Mutating a nanobody against a DnaA C-terminal domain protein

The target is a bacterial chromosomal replication initiator DnaA C-terminal domain-containing protein.

Target sequence: MGENEKLARQVGMYLCHRHSGKKLKEIGALFGVKETAIAEARRLLSRKLKEDRHLAKTVETIRRELKI

Starting nanobody, numbered sequentially: DVQLVESGGGLVQPGGSLRLSCAYSGSIYSFDDMDWYRQAPGKERELVAGIERNRRTGADSTNYADSVKGRFTISRDSAKNTVYLQMNSLKPEDTAVYYCNAFSEEYYSYSDYWGQGTQVTVSS

The two are predicted to dock like this:
Amino acid sequence: MGENEKLARQVGMYLCHRHSGKKLKEIGALFGVKETAIAEARRLLSRKLKEDRHLAKTVETIRRELKI
Amino acid sequence: DVQLVESGGGLVQPGGSLRLSCAYSGSIYSFDDMDWYRQAPGKERELVAGIERNRRTGADSTNYADSVKGRFTISRDSAKNTVYLQMNSLKPEDTAVYYCNAFSEEYYSYSDYWGQGTQVTVSS
Repeated sequence: MGENEKLARQVGMYLCHRHSGKKLKEIGALFGVKETAIAEARRLLSRKLKEDRHLAKTVETIRRELKI
Repeated sequence: DVQLVESGGGLVQPGGSLRLSCAYSGSIYSFDDMDWYRQAPGKERELVAGIERNRRTGADSTNYADSVKGRFTISRDSAKNTVYLQMNSLKPEDTAVYYCNAFSEEYYSYSDYWGQGTQVTVSS
């Protein structure tokens, strides 16, 4: 998986958790990961978003594409 | 301004219980993500437990470090603007300063906030 696809996947998991109404277990099933990995991805992504304005714009683009 | 105040720490015997509280206040957009961390002398700060709110449903999801699963419970009382950490079956290795952490998002601006910590000592 390319670096941009890996990042988009991590952001997708975050946005699904935050905005989709799905439980962590359901999101884990969609992305093929355990629910603890989703919580950890949220923590890591949150720290990156604090310091990376370009990434924050990318996240907004993905949110619009997921319609959430 | 945002404030986080921990309380409930103290000295307890092994096997005992404590309940930590993290009260939060201030003009804030959302404290959907609240975590407890701890730091023992000479060690790095480590995650203990997290609680995360789904903005669509309002439901909370929780997660725990392996070392505390089954013994610690994180919960939220939104009416009191407080997150709790119930710590049961305490062990000497749980001795640490416990910190609460909240993460905030506003217009592509992301910030985190930390309390000052509360000491938990488990001694035989």

All structures here, and all verdicts on whether binding rises, falls or holds, are computed rather than measured.

Does the F31R/Y107G mutant show higher predicted affinity than the starting nanobody?

Result: No, it is comparable, so the starting design stays. Binder positions 31 in CDR1 and 107 in CDR3 make no lasting contact with the target before or after, which may be why such drastic substitutions are tolerated.

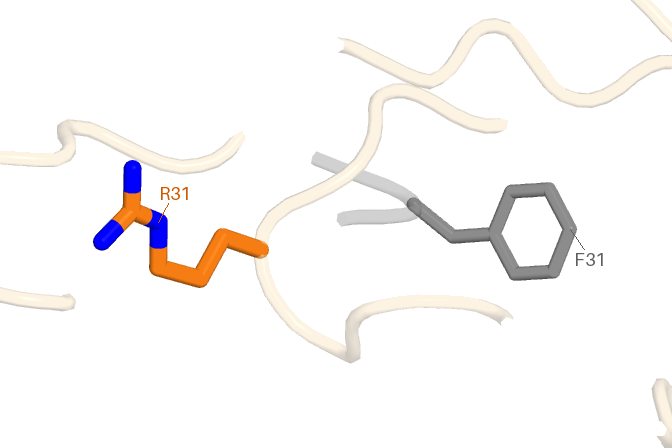
F31R, with the old binder overlaid on the new pose and no target residue near enough to draw; close-ups show old side chains gray, new ones orange and target residues blue. Only one of the repeated predictions is pictured each time, with dashes for its possible hydrogen bonds; only those that persist from model to model count as bonds in the text.

What does E52G do to predicted binding?

Result: It impairs binding and is dropped. In CDR2, E52 forms a salt bridge with target R42, hydrogen-bonds to target H17 and rests against target A39. The mutant cannot be placed reliably, but losing a carboxylate beside these basic residues is a plausible cause.

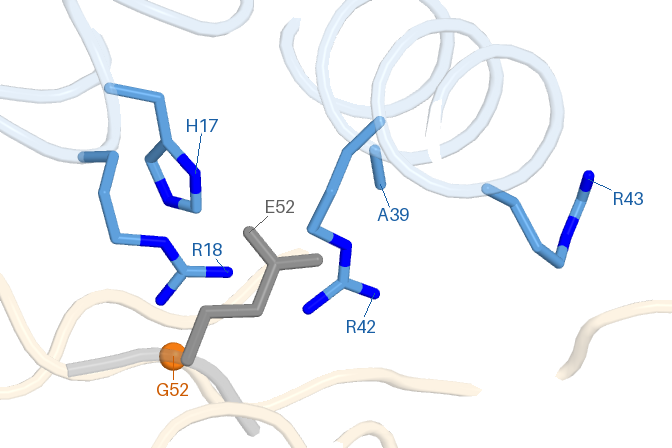
E52G with target H17, R18, A39, R42 and R43.

Would F31R alone be worth keeping?

Result: Not especially; predicted binding barely changes, and the starting design stays. Neither side chain steadily engages the target. Binder N54 loses its contact with target G21, at no evident cost.

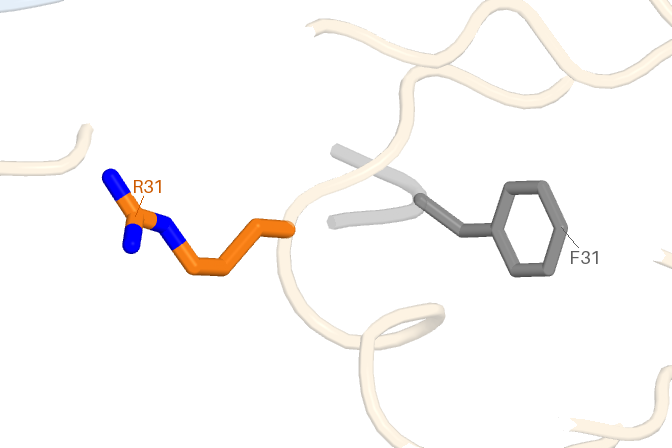
F31R, with the old binder overlaid on the new pose and no target residue in range.

Does Y29S/Y107G raise modelled affinity over the best design so far?

Result: Yes, and both mutations are carried forward. Neither position 29 in CDR1 nor 107 holds a stable target contact, before or after. Elsewhere, binder R56 comes against target S20, while binder N54 leaves target G21. These shifts do not clearly explain the gain, and neither mutation is tested alone.

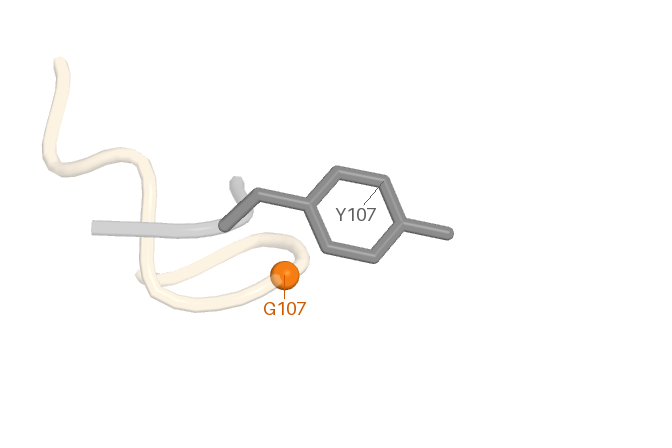
Y107G, with no target residue near enough to draw.

How does F103E affect predicted binding?

Result: It weakens binding and is rejected. F103 in CDR3 lies against target Y14 and S46, and the mutant yields no trustworthy pose. Although the target is rich in positive charge, this spot appears to suit a broad aromatic surface better than an acid.

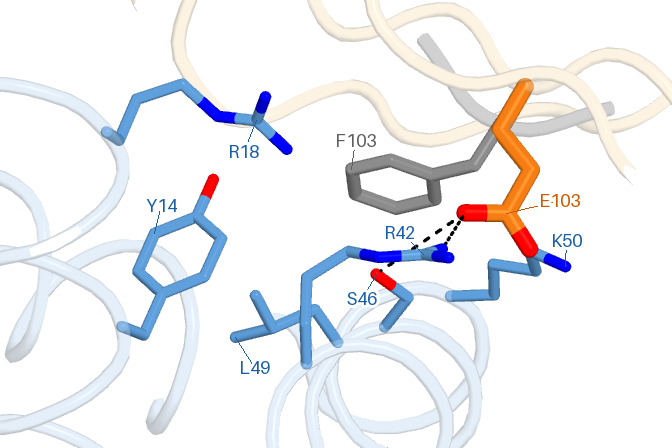
F103E with target Y14, R18, R42, S46, L49 and K50.

If N101S and Y110N were adopted, would they be worth keeping?

Result: No, predicted binding declines sharply. In CDR3, N101 only grazes target R47, whereas Y110 covers the nonpolar target residues L49 and A56. A small polar asparagine would probably cover them poorly, but the mutant's pose is uncertain and the two effects cannot be separated.

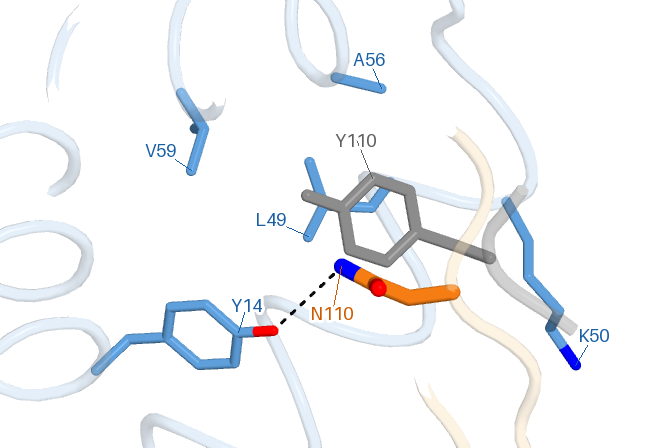
Y110N with target Y14, L49, K50, A56 and V59.

Is the R55I mutant expected to bind more tightly than the best design so far?

Result: No, less tightly, so R55 stays. This CDR2 arginine leans on target R18 and H19 and forms a backbone-to-backbone hydrogen bond with R18, despite their like charges. Isoleucine removes the repulsion and still touches R18, but loses that bond. The binder also loses R53's backbone bond to target R18 and T57's contact with target G21, suggesting that the loop sits less well.

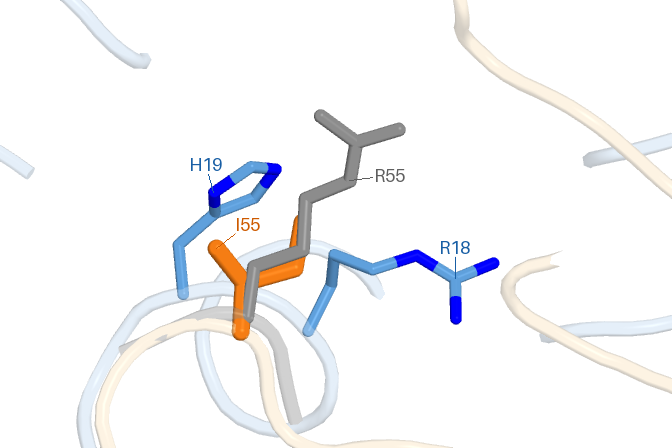
R55I with target R18 and H19.

What does E52D do to computed binding?

Result: It enhances binding and is carried forward. Aspartate keeps the salt bridge to target R42 and the hydrogen bond to target H17, while giving up packing against A39 and R42. Nearby, binder N54 trades its bond to the target H17 backbone for contact with G21. Taken with E52G, this suggests that the site favors an acid and that the shorter one fits more comfortably.

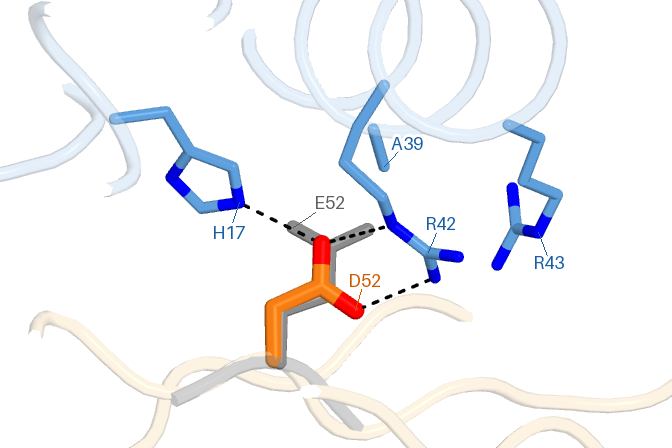
E52D with target H17, A39, R42 and R43.

Would R53E together with Y110V be worth adopting?

Result: No, predicted binding falls steeply. Binder R53 in CDR2 has a backbone hydrogen bond to target R18, which the glutamate hardly reaches. V110 keeps target L49 but exchanges A56 for S46 and K50. Binder E105 also loses its bond to target H19, along with an unfavorable approach to target E60. Either mutation could be responsible, and an opposite charge placed near R18 yields no salt bridge.

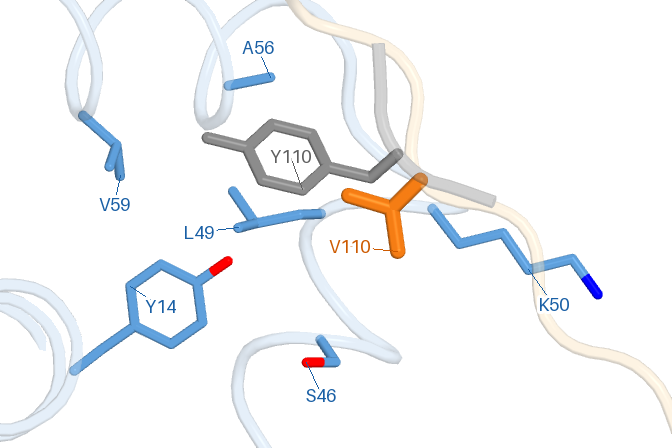
Y110V with target Y14, S46, L49, K50, A56 and V59.

Does the R55Y/G107Y mutant show enhanced predicted affinity?

Result: No, it is diminished, and neither mutation is kept. Y55 preserves the backbone bond with target R18, adds a further hydrogen bond to it and touches target H19. The restored Y107 finds no stable partner. Binder D52 gains packing against target R42, but binder D32, N54 and E105 lose theirs against target R18, G21 and Y14, respectively. Those losses may outweigh the local gains.

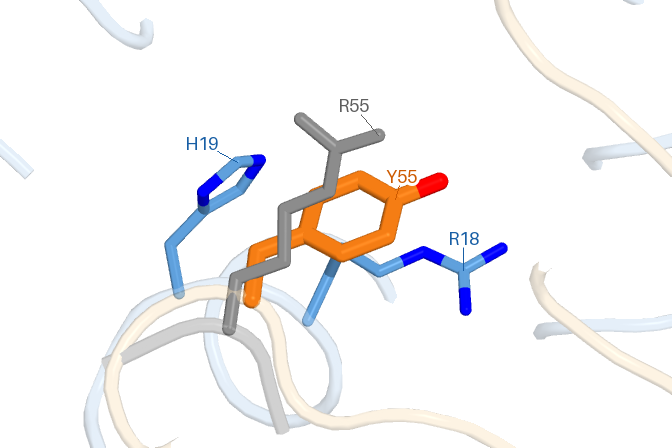
R55Y with target R18 and H19.

What effect does R53A in the binder have on modelled binding?

Result: It impairs binding, so the arginine stays. The backbone hydrogen bond to target R18 survives, and the contacts do not explain the decline. The arginine side chain may help shape CDR2.

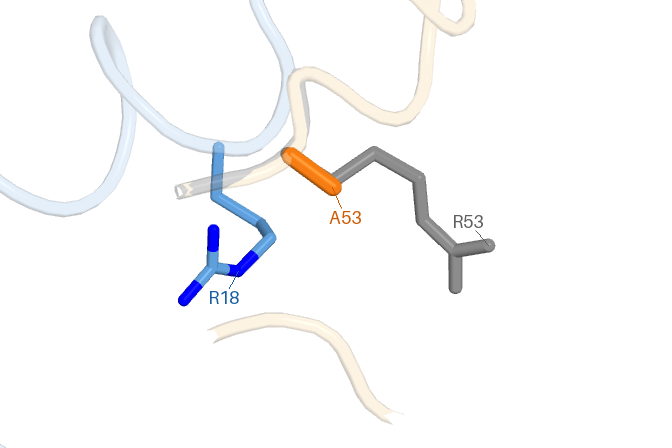
Binder R53A with target R18.

If F103W and E106R were adopted, would they be worth keeping?

Result: Yes, predicted binding improves, and both CDR3 mutations are carried forward. Where F103 meets target Y14 and S46, W103 lies against S46, R47 and K50. Its larger ring plausibly suits the long hydrocarbon stems of arginine and lysine. Position 106 has no persistent contact either way, although its charge reversal could contribute.

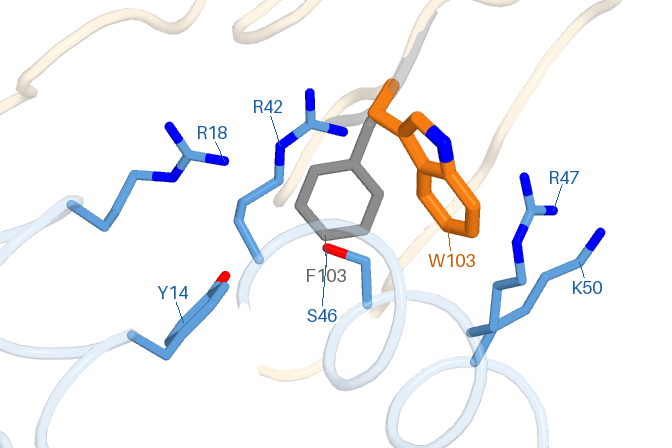
F103W with target Y14, R18, R42, S46, R47 and K50.

Does R55D/W103F surpass the best design so far in computed affinity?

Result: No, it falls far short and is discarded. D55 retains the backbone bond with target R18, removes the like-charge pairing and hydrogen-bonds to target H19. However, F103 does not reach target K50, and binder Y108 loses target K57, though binder D112 gains packing against K50. The smaller ring may be costly, but so may the loss of R55.

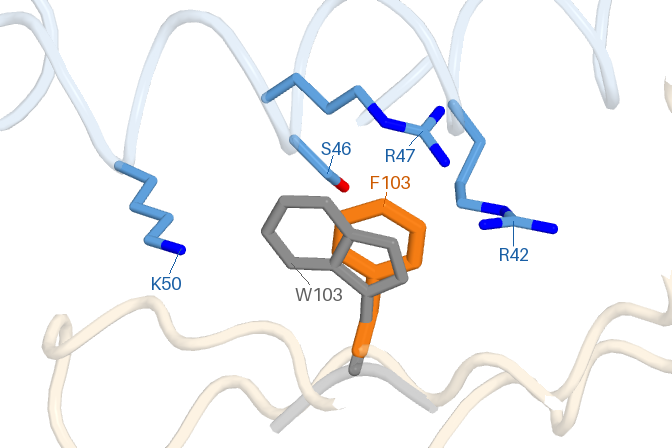
W103F with target R42, S46, R47 and K50.

What do R53A and W103F together do to the binder's predicted affinity?

Result: They reduce it greatly, and neither is kept. Binder A53 retains the backbone bond to target R18, and binder R56 gains contact with target H19. F103 touches only target S46, losing R47 and K50. The drop is larger than for R53A alone in an earlier design, which suggests that the tryptophan matters.

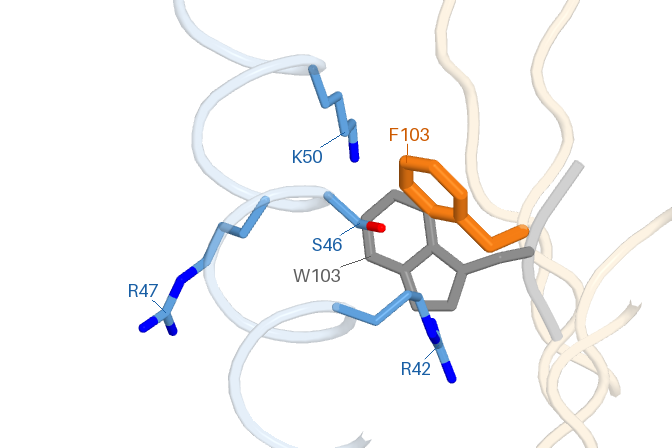
W103F beside target R42, S46, R47 and K50.

Would F31R with S104T be worth adopting?

Result: No, modelled binding declines. R31 merely brushes target R18, and position 104 in CDR3 has no steady partner before or after. Binder D33, R55 and R56 gain contacts with target R18, H19 and I68, respectively, but hydrogen bonds from binder R53 to target R18 and from binder E105 to target H19 disappear. The extra packing seems not to make up for them.

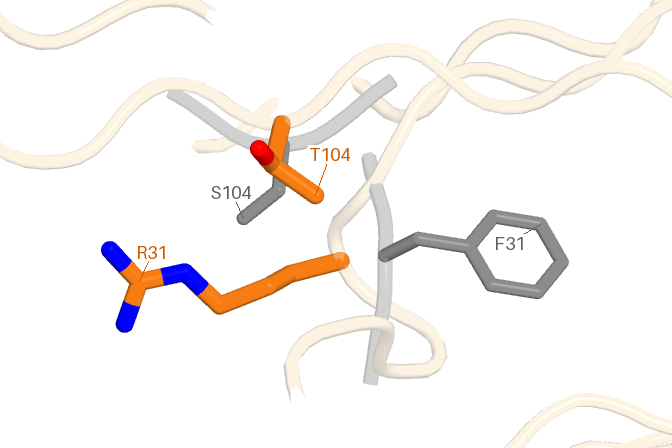
F31R and S104T, with the old binder overlaid on the new pose and no target residue near enough to draw.

Does the F31R/W103F mutant show higher predicted affinity than the best design so far?

Result: No, it is much lower, and the mutant is dropped. R31 makes no lasting contact, F103 gives up target K50, and binder R53 and E105 again lose their bonds to target R18 and H19. F31R was neutral in the starting design, which points toward W103F, though F31R may be less harmless here.

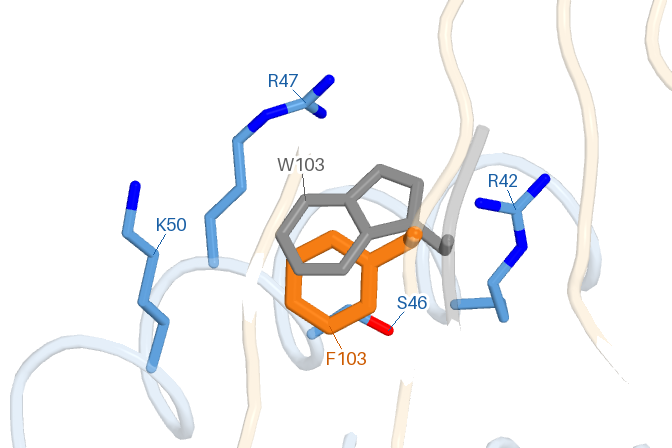
W103F shown with target R42, S46, R47 and K50.

The best design overall carries Y29S, E52D, F103W, E106R and Y107G. It is predicted to bind far better than the start, with moderate confidence in the modelled interface.

Final sequence: DVQLVESGGGLVQPGGSLRLSCAYSGSISSFDDMDWYRQAPGKERELVAGIDRNRRTGADSTNYADSVKGRFTISRDSAKNTVYLQMNSLKPEDTAVYYCNAWSERGYSYSDYWGQGTQVTVSS

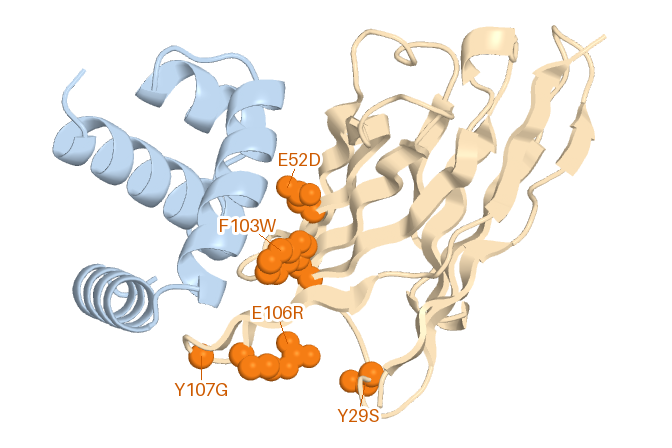
The final complex, with the target pale blue, the binder pale orange and side chains that differ from the start as orange spheres.

What does this target want from a binder?

The predictions favor acids facing its arginines. Binder D33 pairs with target R18 and R42, D35 with R42 and R43, D52 with R42, and E105 with R18, while binder D112 pairs with target K50. Of these, only position 52 is varied, and there aspartate does better than glutamate, and glycine worse.

They also favor aromatic CDR3 side chains along the target's helical surface: W103 against target S46, R47 and K50, Y110 against target L49, K50 and A56, and Y108 against target R53, A56, K57 and E60. Support for W103 and Y110 comes from paired mutations, and for Y108 from contacts alone. In CDR2, they favor keeping binder R53 and R55, whose backbones hold target R18. Small residues at binder positions 29 and 107 are favored as a pair, for reasons the contacts leave open.

The predictions argue against removing the acid at 52, putting glutamate at 103, or shrinking the side chains at 103 and 110. They also argue against replacing the CDR2 arginines merely because the target is positively charged, since every mutant that replaces binder R53 or R55 is predicted to bind more weakly.